The target was the TfoX N-terminal domain-containing protein from Aurantimonas.

Target sequence: MDEDFLRELFASVPGFRIRRMFGEQGIYAGDRILALVVDGELYLKSDTETDAIYEAEGLRNWHYARTGRSPVRMPYYRMPDAAFDDPDEAERWIALADGASRRAARTKGAAKPKGEPKRPRWGTQTPKA

Starting minibinder: MTLKELLRAMTVATVQAENGNLSKRFKRDLKRDLRQFARETEDPASKQVARELEKALEKLKVQ

The predicted pose of the binder on its target:
């Protein structure tokens, strides 16, 4: 997904940055992931507090399936298509994702998100515009 | 598994590791799948990609 488009869409997020992940995109607030672009589709981070909000709207959960194995359900839901054309709706849905991201960071532990070491990772480019 | 499927699995593993919930079993199974792909593919570029993916996978912390 176009990086300038994502930057504008997530303009309300302090410390916004994009990290490439093996041809996909991770969307961060500082060191916390809050969204993903997978197969050109934007997914927002969720948790048990927000899952029902997405499900009530019929929004698709991201699940990962491998041939011959049980699917893995990831805590991410599609951003509503209508929100892409409505900045107030986009900000509202993104705030849900930011909340889930903050709760996940709290639950994971007290350590500051030292985050990832620099790169040398595959498919990693610094988000440069 | 295809290379595209392996790349997707690497994305999943990376997200799980970021969240502190990458399991030993998932990492081990993905490493096995990468090694099998590297052995079976006849394309040298794809073989090298699989080897680089395995190196990246080894750096991810399991829970």
């Amino acid at each position: 997904m176009d990086e300038d488009f994502l930057r504008e869409l997530f303009a309300s997020v302090p410390g916004f940055r994009i990290r490439r992940m093996f041809g996909e995109q991770g969307i961060y607030a500082g060191d916390r992931i809050l969204a993903l672009v997978v197969d050109g589709e934007l997914y927002l981070k969720s948790d048990t507090e927000t899952d029902a909000i997405y499900e009530a709207e019929g929004l698709r959960n991201w699940h990962y399936a491998r041939t011959g194995r049980s699917p893995v359900r990831m805590p991410y839901y599609r951003m509503p298509d209508a929100a892409f054309d409505d900045p107030d709706e986009a900000e509202r849905w993104i705030a849900l994702a930011d909340g889930a991201s903050r709760r996940a960071a709290r639950t994971k532990g007290a350590a500051k998100p030292k985050g990832e070491p620099k790169r040398p990772r595959w498919g990693t480019q610094t988000p440069k515009a | 598994m295809t290379l595209k499927e392996l790349l997707r699995a690497m994305t999943v593993a990376t997200v799980q590791a970021e969240n502190g919930n990458l399991s030993k079993r998932f990492k081990r199974d993905l490493k096995r799948d990468l090694r099998q792909f590297a052995r079976e593919t006849e394309d040298p570029a794809s073989k090298q990609v699989a080897r680089e993916l395995e190196k990246a996978l080894e750096k991810l912390k399991v829970q």

All structures and outcomes came from a structure prediction model and its scoring of the interface, not from experiments.

## Design 1

M10W/K59W/L60N replaced binder M10, which lay against target F22 from helix 1, and two residues without steady target contacts. The design was far less likely to bind, by the model, so the starting binder remained the parent sequence. No reliable pose emerged to explain the loss, though tryptophan may have been too bulky beside F22.

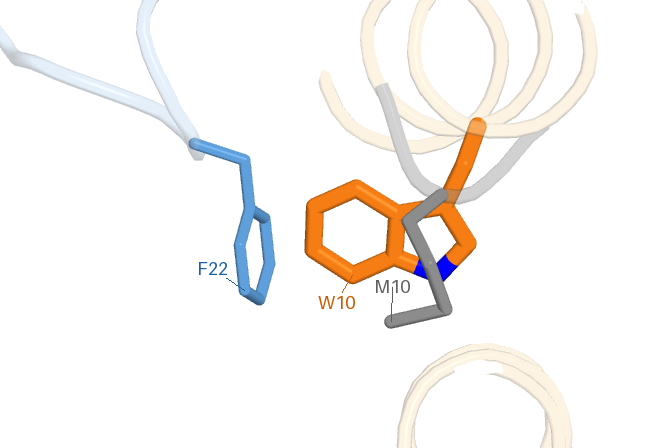
M10W beside target F22, with the old side chain gray, the new one orange and the target blue. Here and below, any dashes link polar atoms that lie close in one sampled model; the description keeps to bonds found in a majority of the models.

## Design 2

R8E/V12F/L30R altered binder R8, which formed salt bridges with target E24 and D39; V12, which rested on target W62, Y64 and M74; and L30, which grazed target R66. By the score, the result was far inferior. The model could not place the binder confidently. Glutamate facing two acids may have been repelled, and phenylalanine may have crowded valine's site.

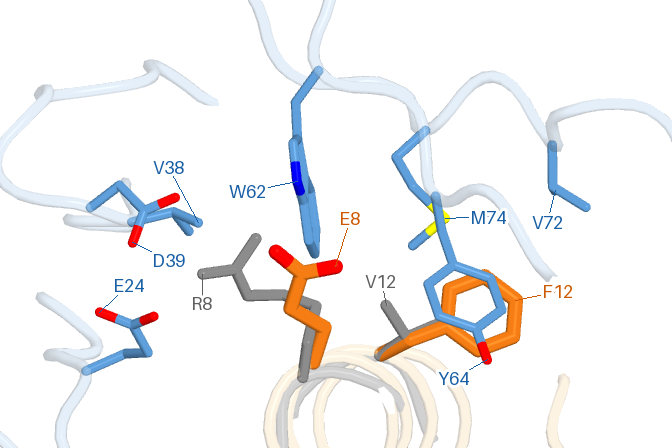
R8E and V12F with target E24, D39, W62, Y64 and M74.

## Design 3

Before E18D/L53E, binder E18 paired with target R19 and leaned on Y28, while binder L53 touched target F22. The model rated binding less likely. In a shifted pose, D18 paired with target K45 and K108 instead. Aspartate was perhaps too short to keep the old partners, and E53 put a charge against F22's nonpolar ring.

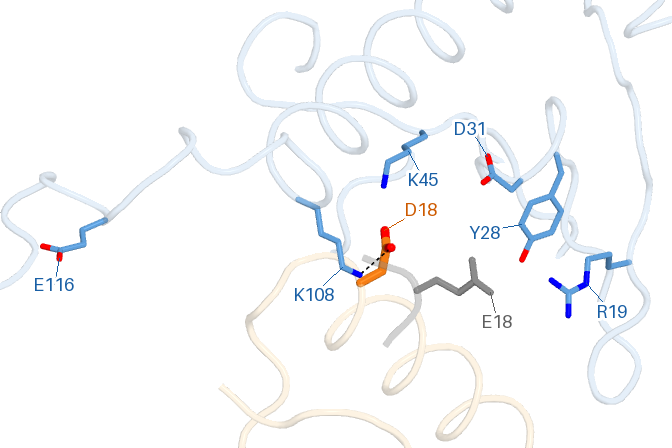
E18D with target R19, Y28, K45 and K108.

## Design 4

R8L/N19E removed binder R8, with its salt bridges to target E24 and D39, and N19, which hydrogen-bonded to target K45. This design was far superior by the score and became the parent sequence. L8 lay against target Y64, while E19 formed a salt bridge with K45 and a hydrogen bond with target Y76. The new charge pair plausibly helped, although both edits came together.

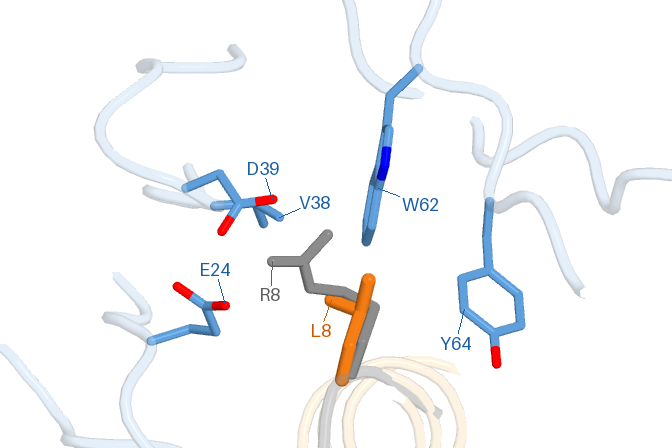
R8L with target E24, V38, D39, W62 and Y64.

## Design 5

K4Y/L7W/V12I changed binder K4, paired with target D39; L7, against target F22; and V12, against target W62, Y64 and M74. Binding became far less likely, by the model. Y4 made only a hydrogen bond to D39, W7 scarcely reached F22, and I12 kept valine's partners. The lost charge pair or the added bulk could have been responsible.

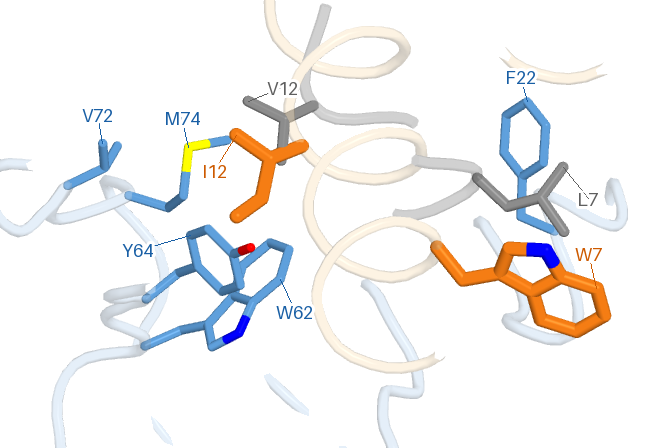
V12I and L7W with target F22, W62, Y64 and M74.

## Design 6

M1Y/E18W replaced binder M1, which brushed target Y64 and R69, and E18, whose side chain bonded to target R19 and Y28. It scored as inferior to the parent sequence. Both rings found packing, Y1 on target Y64 and R66 and W18 on target R19, M21 and Y28. However, the pose moved and binder T11 lost its hydrogen bond to M21's backbone, suggesting that packing did not repay the polar bonds.

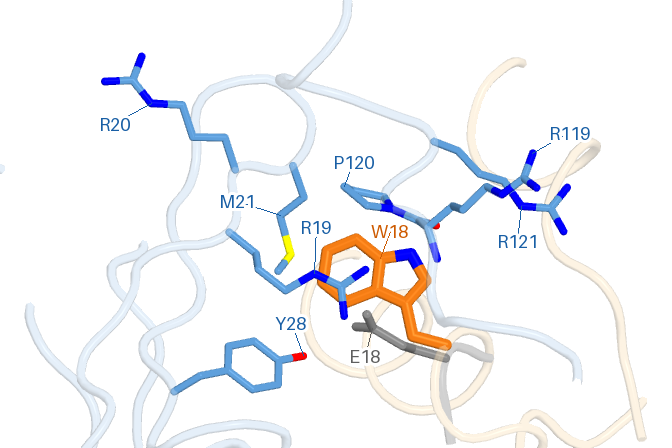
E18W with target R19, M21 and Y28, the old binder laid onto the new pose.

## Design 7

In G20W/F26Y/V49S, the replaced binder residues were G20, marginally touching target K108; F26, against target Y64, R66 and V72; and V49, with no steady partner. The design was about as likely to bind, by the model, and was not kept. W20 packed against K108, while Y26 retained only V72, so gains and losses may have cancelled.

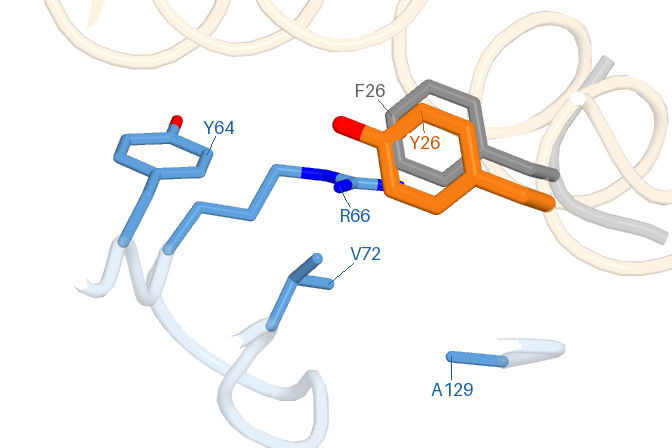
F26Y with target Y64, R66 and V72.

## Design 8

E18K/F26W/D29L reversed the charge of binder E18, the partner of target R19, and changed F26 and D29, which lay along the target's Y64–V72 loop. The score marked it inferior. The pose shifted, with W26 and L29 both against Y64. K18 sat near target R17 and R19, where repulsion probably counted against it.

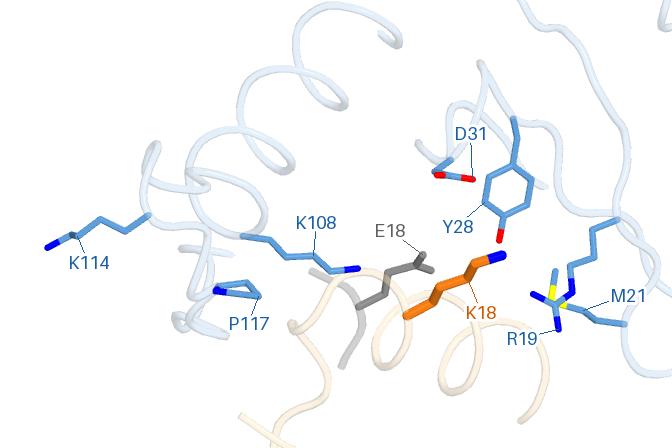
E18K with target R19, Y28 and K108.

## Design 9

L7Y/E18M exchanged binder L7, beside target F22, and E18, bonded to target R19 and Y28. By the model, this binder was less likely to bind. Y7 still met F22, and M18 lay on target M21 and Y28 but could not form the salt bridge. As with the earlier replacements, glutamate's combination of charge and reach seemed to be missed.

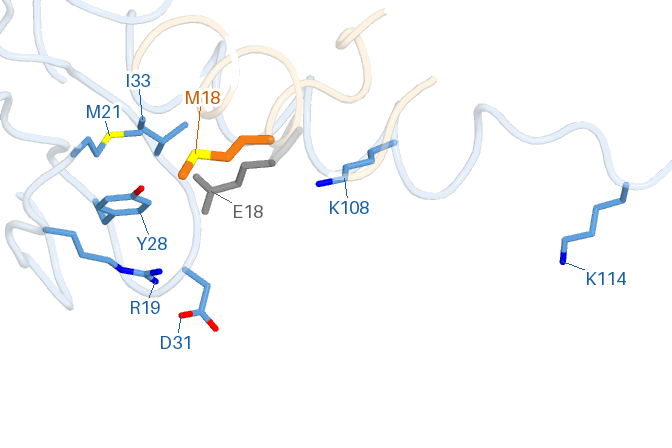
E18M with target R19, M21 and Y28.

## Design 10

A9Y/V49W enlarged binder A9, which touched target Y64, and V49, which had no steady target contact. The pair proved far inferior by the score. Y9 still touched Y64, but binder L8 no longer did. A large residue at position 9 may have hindered close approach, or W49, still off the interface, may have disturbed the binder's fold.

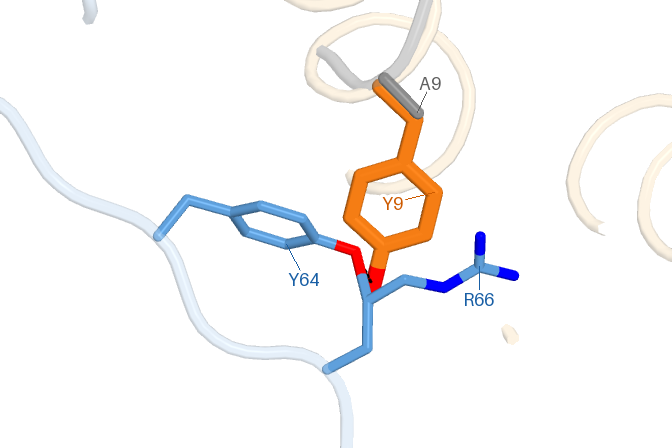
A9Y with target Y64 and R66.

## Design 11

M10R/V15A changed binder M10, against target F22, and V15, nestled among target M21, I33, L36, M74 and Y76. The model judged binding far less likely. R10 stayed on F22, but A15 reached only I33 and the pose shifted. Alanine probably underfilled this hydrophobic pocket, though the new charge beside F22 could also have hurt.

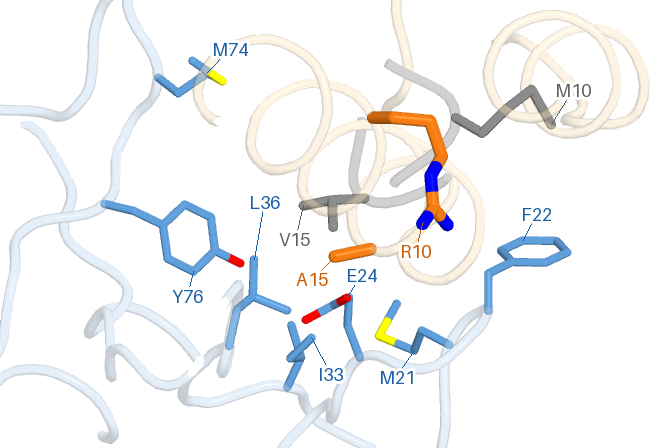
V15A and M10R with target M21, F22, I33, L36, M74 and Y76.

## Design 12

M10L/E18A/E19I replaced binder M10, on target F22, and both glutamates, which paired with target R19 and K45. The outcome was a far inferior score. No dependable pose was predicted, but losing both salt bridges was a plausible cause.

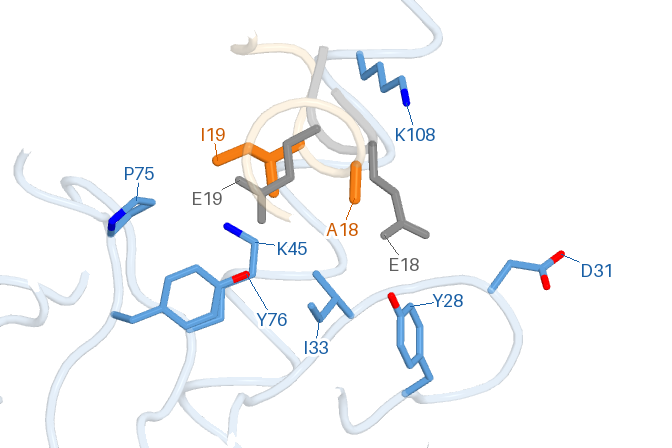
E19I and E18A with target Y28, K45, Y76 and K108.

## Design 13

M1F/E19L altered binder M1, lightly touching target Y64 and R69, and E19, bonded to target K45 and Y76. It came out far less likely to bind, by the model. The binder shifted, with F1 on target Y64 and R66 and L19 only skimming target I33 and K108. The loss of glutamate's polar bonds likely outweighed the new packing.

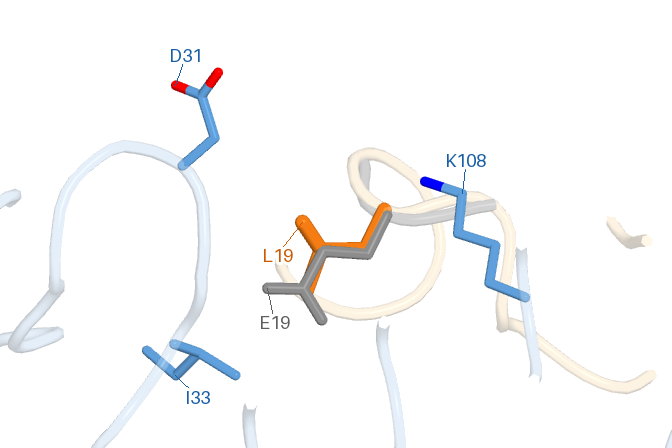
E19L with target D31, I33 and K108, the old binder laid onto the new pose.

## Design 14

E19N/K24R/A45G returned binder E19, the partner of target K45 and Y76, to asparagine and changed two residues without steady contacts. By the score, it was far inferior. N19 only grazed target I33 and K45, and the other two stayed off the interface. This again pointed to the salt bridge, although glycine could also have weakened helix 3.

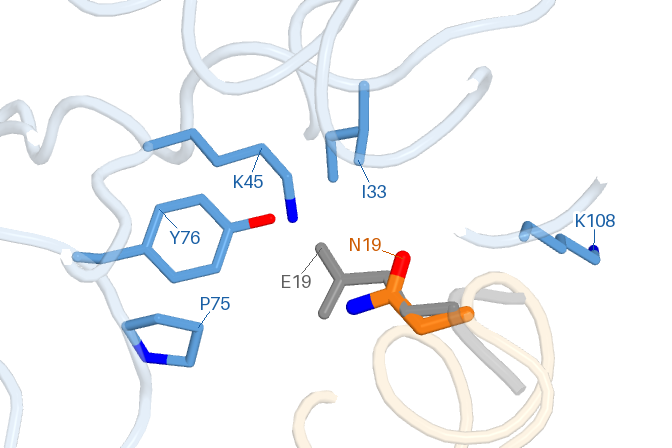
E19N with target I33, K45 and Y76.

## Design 15

T11R/F26E/D33E replaced binder T11, hydrogen-bonded to the backbone of target M21; F26, against target Y64, R66 and V72; and D33, paired with target R69. The model found it far less likely to bind and gave no trustworthy pose. Arginine may not have fitted threonine's close quarters, and E26 gave up an aromatic surface.

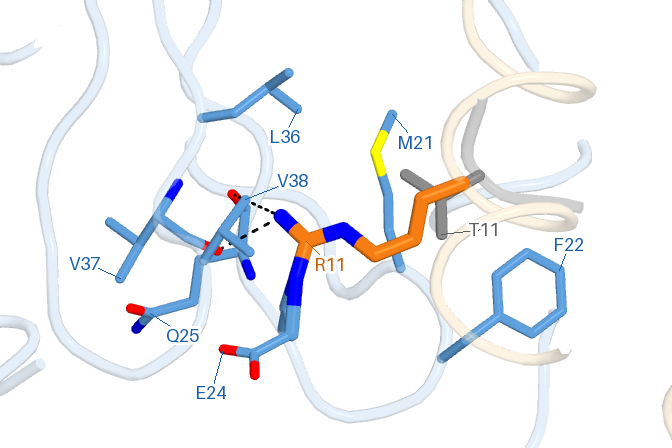
T11R with target M21, F22, E24 and L36.

## Design 16

L8R/A9G/E19N changed binder L8 and A9, both on target Y64, and E19, bonded to target K45 and Y76. The score was essentially unchanged, and the parent sequence stayed. R8 paired with target E24 and lay on V38, W62 and Y64, while G9 and N19 made only faint contacts. This design differed from the starting binder only by A9G yet matched a much improved parent, which suggested that glycine itself helped.

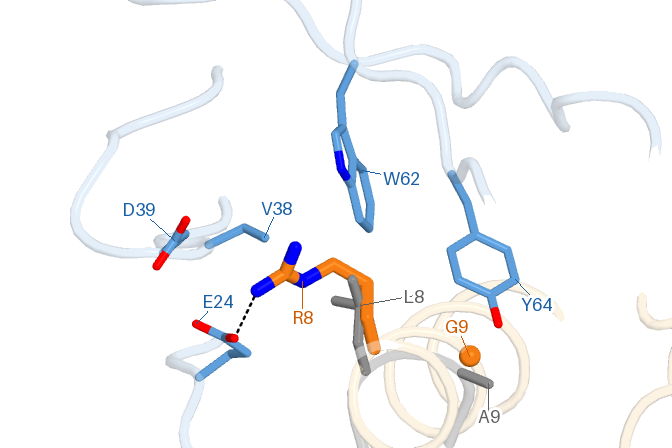
L8R and A9G with target E24, V38, W62 and Y64.

## Design 17

L7Q/A9G/A56I edited binder L7, against target F22; A9, against target Y64; and A56, which hardly reached F22. The design was more likely to bind, by the model, and became the parent sequence. G9's backbone hydrogen-bonded to Y64, and I56 settled against F22 as Q7 largely let go of it. Removing alanine's methyl group may have let Y64 approach the helix, though the credit could not be divided among the edits.

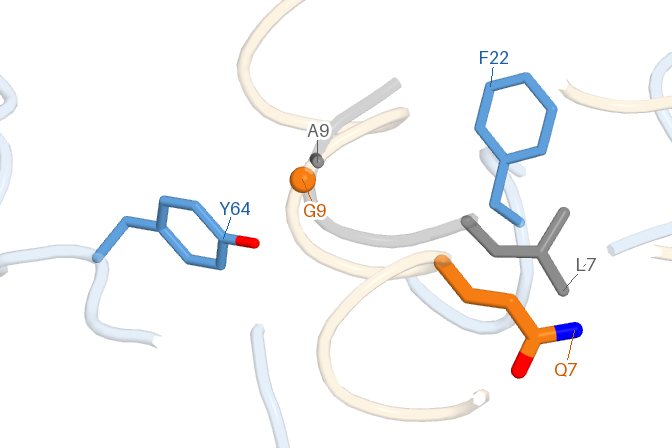
A9G and L7Q with target F22 and Y64.

## Design 18

T11W/G20W/L30Q replaced binder T11, bonded to the backbone of target M21; G20, now without a steady partner; and L30, which brushed target R66. The result was far inferior by the score. W11 made broad contacts, including target M21, I33 and L36, all of which binder V15 lost. Tryptophan apparently displaced valine from its pocket, and new contacts from W20 and Q30 did not compensate.

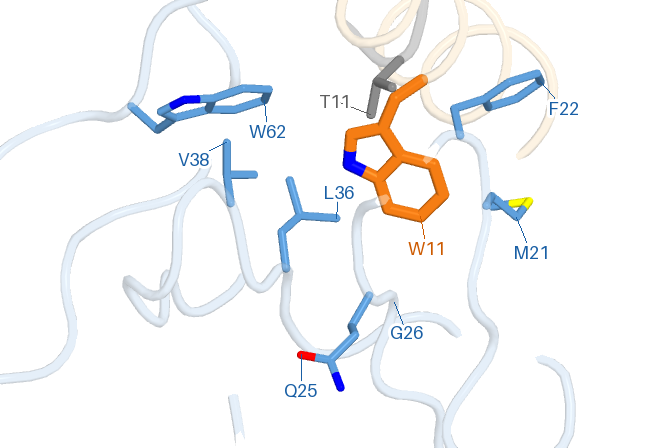
T11W with target M21, F22, Q25, G26 and L36.

## Design 19

F26Y/D29H/D33P changed binder helix 2, where F26 lay on target Y64 and V72, D29 paired with target R69, and D33 with R66 and R69. Binding was less likely, by the model. Y26 added contact with R66 and H29 hydrogen-bonded to R69, but P33 had no steady partner. The lost salt bridges, or proline's strain on the helix, probably explained the decline.

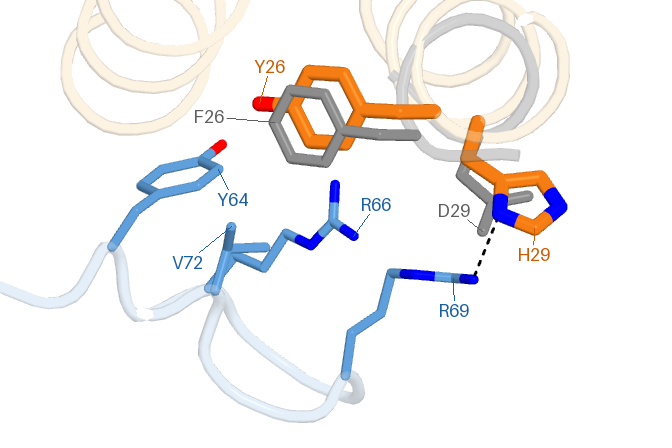
F26Y and D29H with target Y64, R66, R69 and V72.

## What the predictions favored

The best binder was design 17, which carried L7Q/R8L/A9G/N19E/A56I and was far superior to the start by the score.

Final sequence: MTLKELQLGMTVATVQAEEGNLSKRFKRDLKRDLRQFARETEDPASKQVARELEKILEKLKVQ

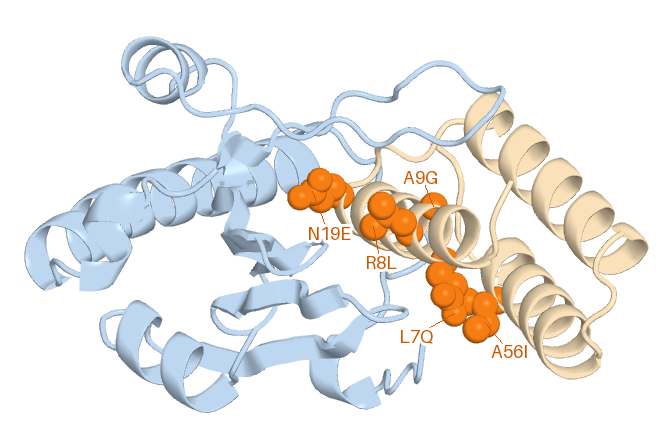
The final complex, with the target pale blue, the binder pale orange and side chains that differ from the start as orange spheres.

Binder helix 1 carried most of the predicted interface. The predictions favored compact residues along its center: glycine at 9 beside target Y64, threonine at 11 for the backbone of target M21, and valines at 12 and 15 against the target's hydrophobic surface. Leucine at 8 also packed there, although arginine was tolerated alongside G9. Glutamates were preferred at 18, for target R19 and Y28, and at 19, for target K45 and Y76.

Around this center, the best design covered target F22 with nonpolar M10, L53 and I56, and laid F26 on target Y64 and V72. It also matched charges, with K4 facing target E24 and D39, and D29 and D33 facing the target loop bearing R66 and R69.

Since edits came in groups, the warnings remained inferences. The predictions disfavored designs that put bulky residues at binder positions 9 to 12, shrank V15, replaced E18, made position 19 nonpolar, or removed the acids of helix 2.